User: The site on this acetylglutamate kinase is a mostly helical surface, rich in leucine and dotted with aspartates and lysines. How can a nanobody cover the greasy side chains while accommodating the charged ones?

Target: MYNSNYANENICYTYNQIQLINEFRKLWEQHIMWTRSFIISLVNDLGDLDPVTTRLLRNPTDFANSLRPFYGNEKAAKFEQLLKDHLLIASQLVTAAKKGDTQAVDSLRKKWYENADQIAMFLAQINPYWNQQTWQMMLYEHLKLVENEAVTRISGQYNENVSLFDSMEKQALAMADQMSYGIINQFYIQ

Starting nanobody: QVQLVESGGGPVEAGGSLRLSCAASGRIDGDYSMAWFRQAPGKEREFLSVLNGFLGRTSIADSVKGRFTMSRDPAKITVYLQMNGLKPEDTAVYYCAAYDVYGTLRDVKRGEYLDWGQGTQVTVSS

Predicted starting complex, target first:
């Protein structure tokens, strides 16, 4: 008979805690899904690029709306702007990569990782449970995966492109859980 | 704040060509998207083209597709509208406009949230 003496690592989540976890998992999942849709439409010059772009650019606003009850207007707006900048640099990088402009790609990649540093620093400034180095490494992995997604799409490596998304989803949901965990602990969500 | 100055307008014969310029100045430390409009006498302002800074691509209104093209100086401080095959009905004041790189095409086509230039007159004789 299996004995339940094993240390209780299981956490009982309240309804409010589960709702917060679900919210941030949705936001990060939508972030990577609309990024993928955008990359496909941009690289292939699809007719849905404008409405896909509009939908993608709602994602930073949706993040801000979920953060605002906890952090207020200024901090939510700052995070929104940092995510908008993140998406703009991504768009510029994919466009440069599609043109084969390696010098522009190198310059934009540097700006993109600098933006990730700013996001990690900002998150650590507003929540003591959000470690700056942890967020930097997670965001760096996210950027690496998104660039590989763009490169495999541009070069027609469709099997690799599709399977890459499973890794991106797992990584994005880890970021979502870190974000919701920090809020639960900072604000004593019960 | 971005400040916009159009130039290159004037009289031109039907079938002729003009190249309009729009120089951006002032505070341009963020990325902007740029658009061209025109307003003929007694008519509403008409959207012609946009260079979308977020996407890095242009869109041209169907009414002038194939005759007008939009481009940008590599330094990104000047945009151009190349107008070929001009007709008397192209007679209008041509405006350059700028908008937030995160702005939507729908809002731009409605003329919302735009910083406008002063306009340049194009007059096409028959």
């Amino acid at each position: 008979m299996y004995n339940s003496n094993y240390a209780n690592e299981n956490i009982c989540y309240t309804y409010n805690q589960i709702q917060l976890i679900n919210e941030f998992r949705k936001l990060w999942e939508q972030h990577i899904m609309w990024t993928r849709s955008f990359i496909i439409s941009l690289v292939n010059d699809l007719g849905d690029l404008d409405p896909v772009t509009t939908r993608l650019l709602r994602n930073p606003t949706d993040f801000a709306n979920s953060l605002r009850p906890f952090y207020g207007n200024e901090k939510a707006a700052k995070f929104e702007q940092l995510l908008k900048d993140h998406l703009l640099i991504a768009s510029q990088l994919v466009t440069a990569a599609k043109k084969g402009d390696t010098q522009a790609v190198d310059s934009l990649r540097k700006k993109w990782y600098e933006n990730a540093d700013q996001i990690a620093m900002f998150l650590a400034q507003i929540n003591p449970y959000w470690n700056q180095q942890t967020w930097q490494m997670m965001l760096y992995e996210h950027l690496k995966l998104v660039e590989n997604e763009a490169v495999t799409r541009i070069s027609g490596q469709y099997n690799e492109n599709v399977s890459l998304f499973d890794s991106m989803e797992k990584q994005a949901l880890a970021m979502a859980d870190q974000m919701s965990y920090g809020i639960i602990n900072q604000f004593y969500i019960q | 704040q971005v400040q916009l100055v159009e130039s290159g307008g004037g009289p031109v014969e039907a079938g002729g060509s003009l190249r309009l310029s729009c120089a951006a100045s002032g505070r341009i430390d963020g990325d902007y998207s740029m658009a061209w409009f025109r307003q003929a006498p007694g008519k509403e302002r008409e959207f012609l083209s946009v260079l979308n800074g977020f996407l890095g691509r242009t869109s041209i209104a169907d009414s002038v597709k194939g005759r007008f093209t939009m481009s940008r100086d590599p330094a990104k401080i000047t945009v151009y509208l190349q107008m070929n095959g001009l007709k008397p009905e192209d007679t209008a004041v041509y405006y350059c406009a700028a908008y937030d790189v995160y702005g939507t095409l729908r809002d731009v086509k409605r003329g919302e949230y735009l910083d406008w230039g002063q306009g340049t007159q194009v007059t096409v004789s028959s």

Reply: In the starting model, binder Phe54 in CDR2 sits among target Phe38, Thr53, Leu57, Leu87, Leu88 and Ser91, with a backbone hydrogen bond to that serine. Binder Leu55 and Arg57 lie against target Leu49. In CDR3, Val101 and Tyr102 cover target Leu88, and the tyrosine hydrogen-bonds to target Asp85.

All structures and outcomes here are a structural model's predictions, plausible but untested. Numbering runs sequentially along each chain, without an antibody scheme.

User: Call the best design so far the parent sequence. What does L55T in CDR2 do to it?

Reply: The modelled interaction gets stronger, and the edit is kept. Leu55 touches target Phe38, Leu49 and Thr53, whereas threonine touches only the latter two. A compact, partly polar side chain may fit better here, though the contacts alone don't explain the gain.

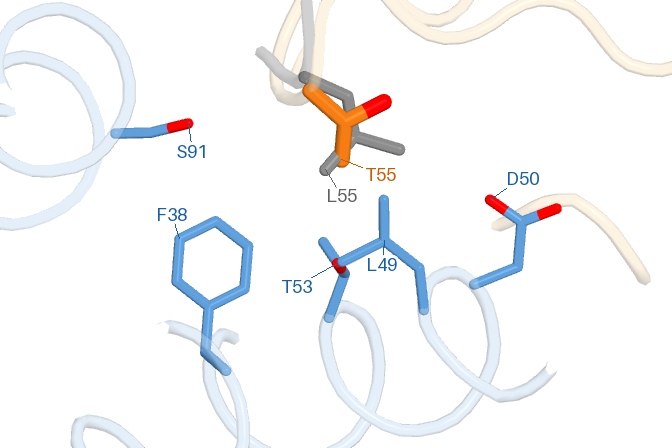
L55T beside target Phe38, Leu49 and Thr53, with the old side chain gray, the new one orange and target residues blue. The close-ups each come from a single predicted structure, whose polar contacts are dashed; the text counts only contacts that most of the models share.

User: How about F54M with T55P?

Reply: This trial ranks far lower and is dropped. The model finds no reliable placement for the nanobody, so there are no new contacts to read. Methionine lacks the ring that sits among the target leucines, and proline constrains the backbone beside target Leu49 and Thr53. Either could be responsible.

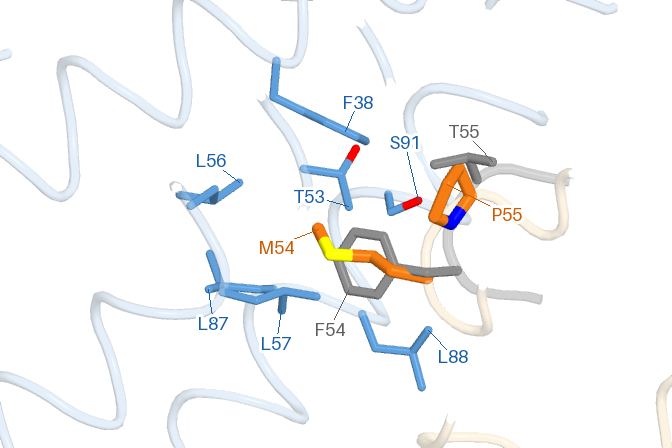
F54M and T55P with target Phe38, Thr53, Leu57, Leu87 and Leu88.

User: In CDR1, what comes of I28T and D31K?

Reply: The design ranks higher, so both join the parent sequence. Binder Asp31 hydrogen-bonds to target Gln92, while Lys31 instead forms a salt bridge with target Asp85. Binder position 28 has no lasting contact before or after. The new charge pair is the likelier cause, although neither edit is tested alone.

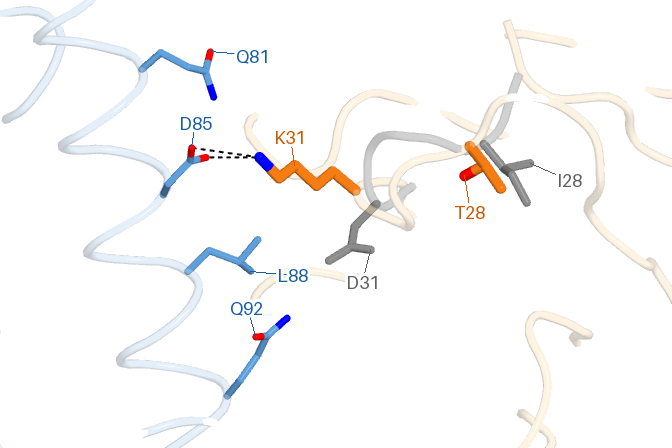
D31K and I28T, shown with target Asp85, Leu88 and Gln92.

User: And F54Y together with V101L?

Reply: The modelled interaction gets much weaker, and neither edit stays. The pose becomes uncertain. Tyrosine brings a hydroxyl into the largely nonpolar surroundings of binder Phe54, and leucine adds bulk where Val101 meets target Leu88. Crowding or a buried polar group could explain the loss.

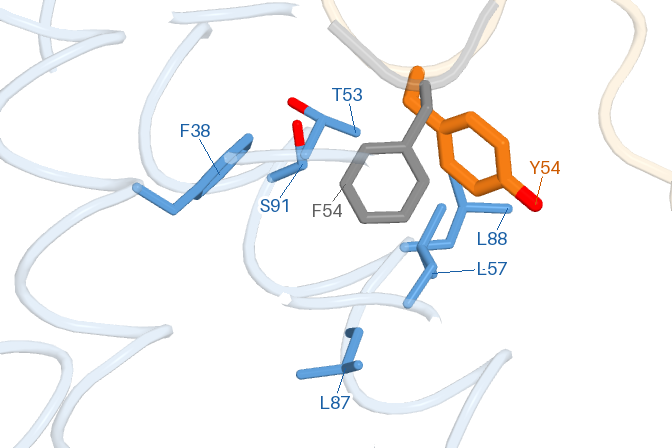
F54Y laid onto the earlier pose, among target Phe38, Leu57, Leu87 and Ser91.

User: What does F54L do alone?

Reply: It ranks far lower, with no dependable pose, and Phe54 stays. This single edit shows that being hydrophobic is not enough at this position. Leucine probably lacks the reach and flat surface with which the ring spans target Phe38, Leu57, Leu87 and Leu88.

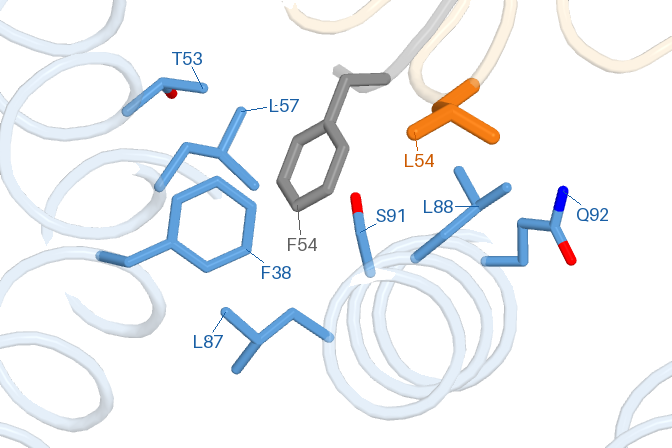
F54L overlaid on the earlier pose, with target Phe38, Leu57, Leu87 and Leu88.

User: Suppose T58I in CDR2 is paired with T104D in CDR3?

Reply: That strengthens the modelled interaction, and both are carried forward. Thr104 only grazes target Thr54, whereas Asp104 rests against it. Binder position 58 makes no stable contact either way.

Their neighbours shift too. Binder Leu105 now meets target Asp50. Binder Arg57 trades its links to target Asp45 and the Leu42 backbone for a hydrogen bond to the target Leu46 backbone, and it moves away from the like charge of target Lys98. The gain may reflect this wider adjustment, and neither edit can claim it alone.

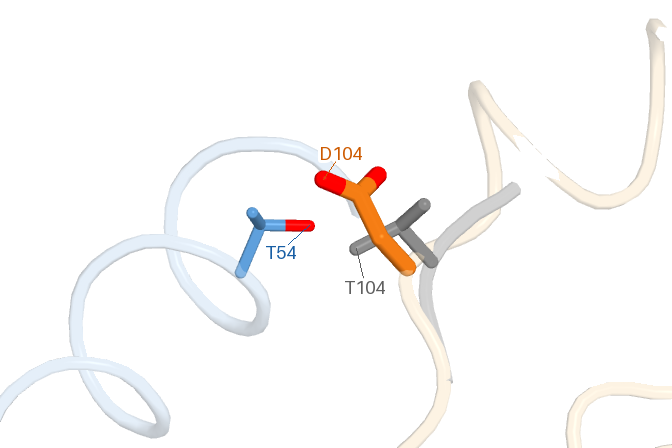
T104D next to target Thr54.

User: What happens with F54R and Y102P?

Reply: The design falls far below the parent sequence and is discarded. No convincing pose emerges. Arginine would put a charge among the target leucines, while proline gives up the ring lying against target Lys84 and Leu88 and the hydroxyl able to bond to Asp85. Both plausibly hurt.

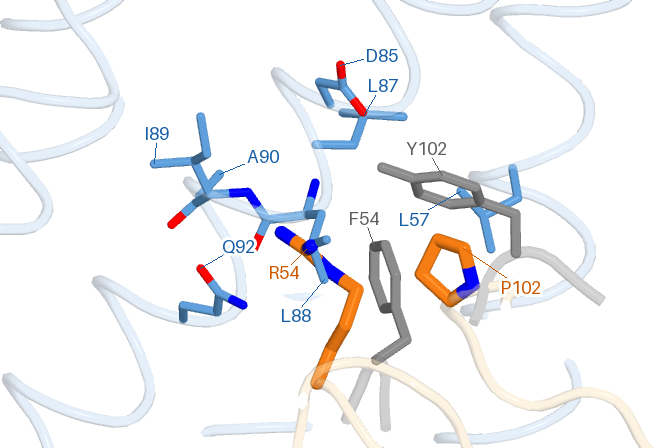
F54R and Y102P placed on the earlier pose, near target Leu57, Asp85, Leu87 and Leu88.

User: How do G53K and S59R fare in CDR2?

Reply: They rank higher and enter the parent sequence. Ser59 hardly reaches target Asp50, but the longer, positive Arg59 forms a salt bridge with it. Binder Arg57 also leaves target Leu46 and regains its bonds to Asp45 and the Leu42 backbone. Lys53, like the glycine before it, only brushes target Leu88, so pairing with the two aspartates seems the better explanation.

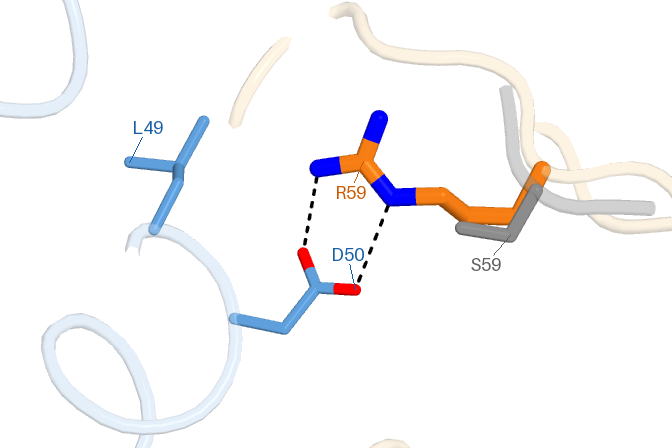
S59R alongside target Leu49 and Asp50.

User: What about T55S with Y102E?

Reply: A much weaker modelled interaction results, with no settled pose, and the parent sequence stands. Serine loses a methyl group where Thr55 meets target Leu49 and Thr53. Glutamate removes the aromatic cover over target Leu88 and might repel Asp85. The trial cannot separate these effects.

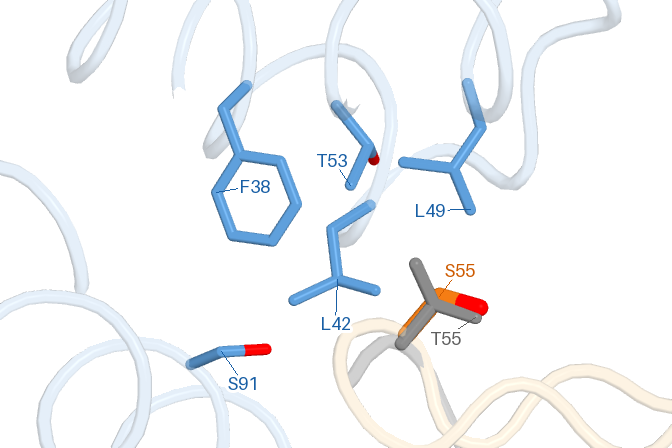
T55S set on the earlier pose, with target Phe38, Leu49 and Thr53.

User: And R57G plus L105V?

Reply: This pair ranks far lower and is not kept. The model cannot place the binder with confidence. Glycine has no side chain to replace the arginine's bonds to target Asp45 and the Leu42 backbone, and it may loosen the loop. Valine may also fall short of target Asp50, which Leu105 touches.

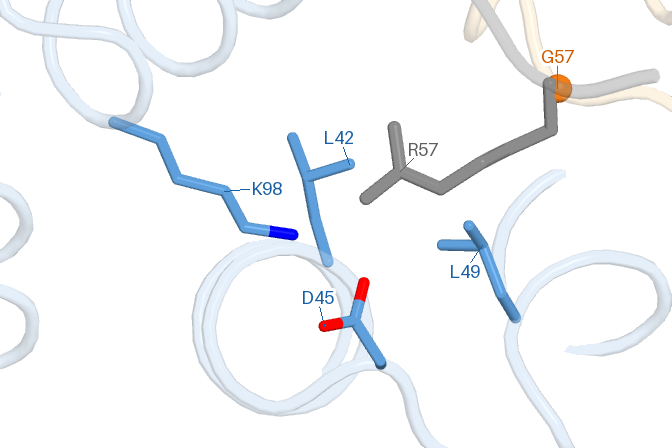
R57G with target Leu42, Asp45, Leu49 and Lys98.

User: What is predicted for T55G and Y102L?

Reply: The modelled interaction weakens sharply, so both are set aside. With the pose unresolved, only the old contacts offer clues. Glycine removes the side chain lying against target Leu49 and Thr53, and leucine, though greasy, cannot reproduce the tyrosine's hydrogen bond to target Asp85.

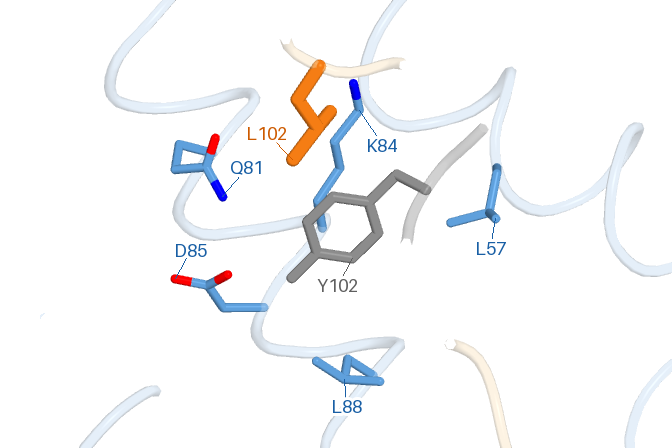
Y102L laid onto the earlier pose, beside target Lys84, Asp85 and Leu88.

User: What if R59S and D104T restore two starting residues?

Reply: The design ranks lower, and Arg59 and Asp104 remain. Ser59 loses the salt bridge to target Asp50. Thr104 still touches target Thr54 but lacks the hydrogen bond that Asp104 makes to it in the parent sequence. Binder Arg57 again swaps target Leu42 and Asp45 for Leu46, and binder Arg72 comes near the like charge of target Lys99. Since binder Lys53 and Ile58 are still present, at least one of Arg59 and Asp104 appears useful in its own right.

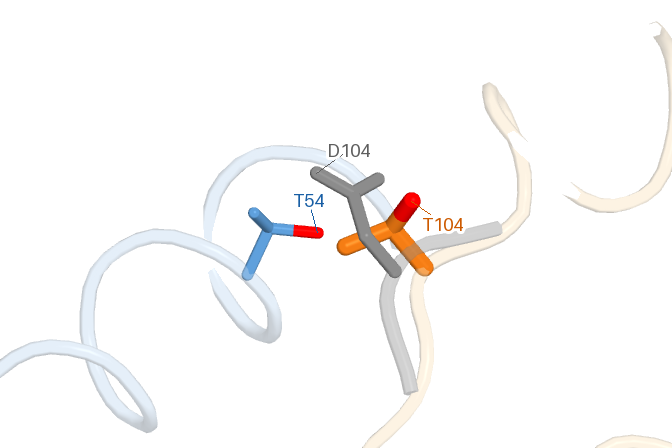
D104T beside target Thr54.

User: How does Y102L do when combined with L105V?

Reply: It ranks far lower, leaving the parent sequence unchanged. No trustworthy pose is found. These CDR3 edits alter the residues that meet target Lys84, Asp85, Leu88 and Asp50. Every trial replacing Tyr102 fares badly, which suggests its ring and hydroxyl matter, but each includes a second edit.

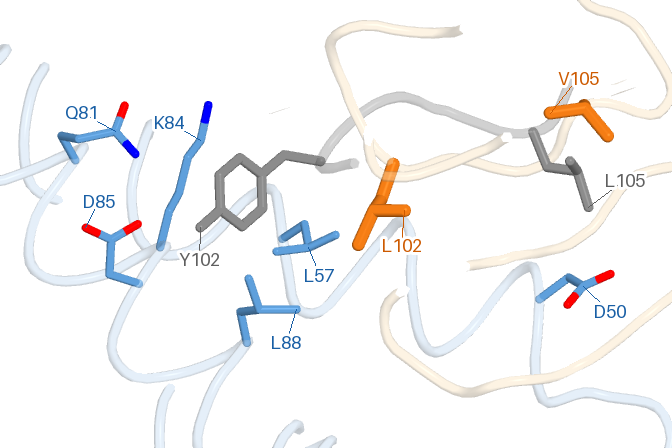
Y102L and L105V overlaid on the earlier pose, with target Asp50, Lys84, Asp85 and Leu88.

User: What do F54T and R57N give?

Reply: They give a far weaker modelled interaction and are dropped. The binder's position is unclear. Threonine is probably too small to fill the space of the phenyl ring, and the short, neutral asparagine cannot form a salt bridge with target Asp45.

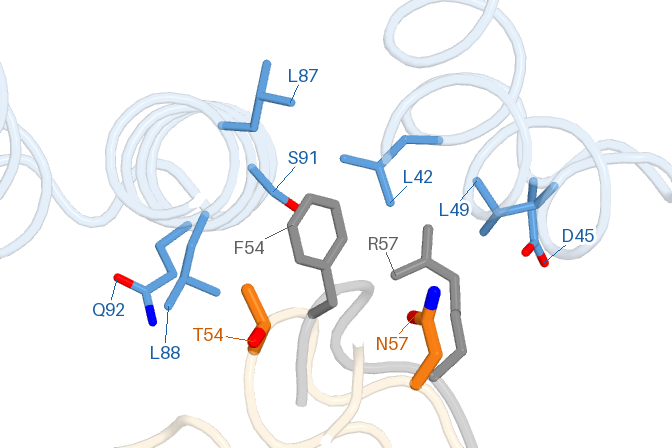
F54T and R57N placed on the earlier pose, near target Leu42, Asp45, Leu87 and Leu88.

User: And F54D with T55A?

Reply: The variant ranks far lower, without a credible pose, and is not adopted. Burying aspartate among the target leucines would likely cost it its hydration with little in return. Alanine also offers less surface than threonine to target Leu49 and Thr53.

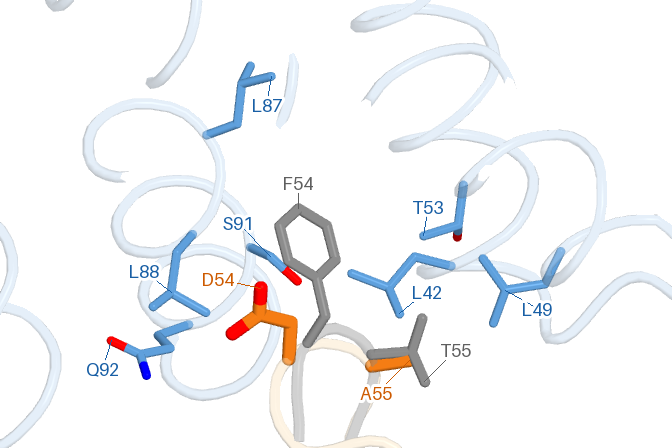
F54D and T55A set on the earlier pose, with target Leu49, Thr53, Leu87 and Leu88.

User: Which design is best overall?

Reply: The one carrying I28T, D31K, G53K, L55T, T58I, S59R and T104D. It ranks far above the start, and its interface is predicted with confidence.

Final nanobody: QVQLVESGGGPVEAGGSLRLSCAASGRTDGKYSMAWFRQAPGKEREFLSVLNKFTGRIRIADSVKGRFTMSRDPAKITVYLQMNGLKPEDTAVYYCAAYDVYGDLRDVKRGEYLDWGQGTQVTVSS

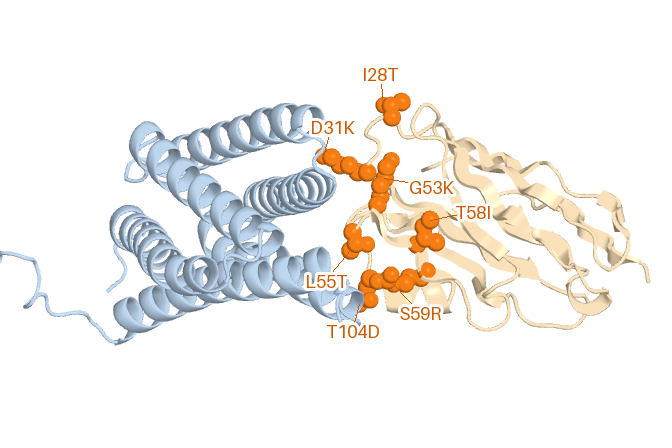
The whole final complex, with the target pale blue, the binder pale orange and side chains that differ from the start as orange spheres.

User: So what does this target want from a binder?

Reply: The predictions favor an aromatic core surrounded by matched charges. The clearest requirement is phenylalanine at binder position 54, among target Phe38 and the leucines. Beside it, threonine is preferred to leucine at binder position 55. Binder Val101 and Tyr102 cover target Leu88, with the tyrosine also bonding to Asp85.

Around that core, the predictions favor long, positive side chains facing the target's aspartates: binder Lys31 with Asp85, Arg57 with Asp45, and Arg59 with Asp50. Binder Asp104 supplies a hydrogen bond to target Thr54, and binder Leu105 rests against target Asp50.

They argue against replacing Phe54, even with leucine. Shrinking binder positions 55, 57 or 105, or giving up Tyr102, also looks risky, though that evidence comes only from paired edits.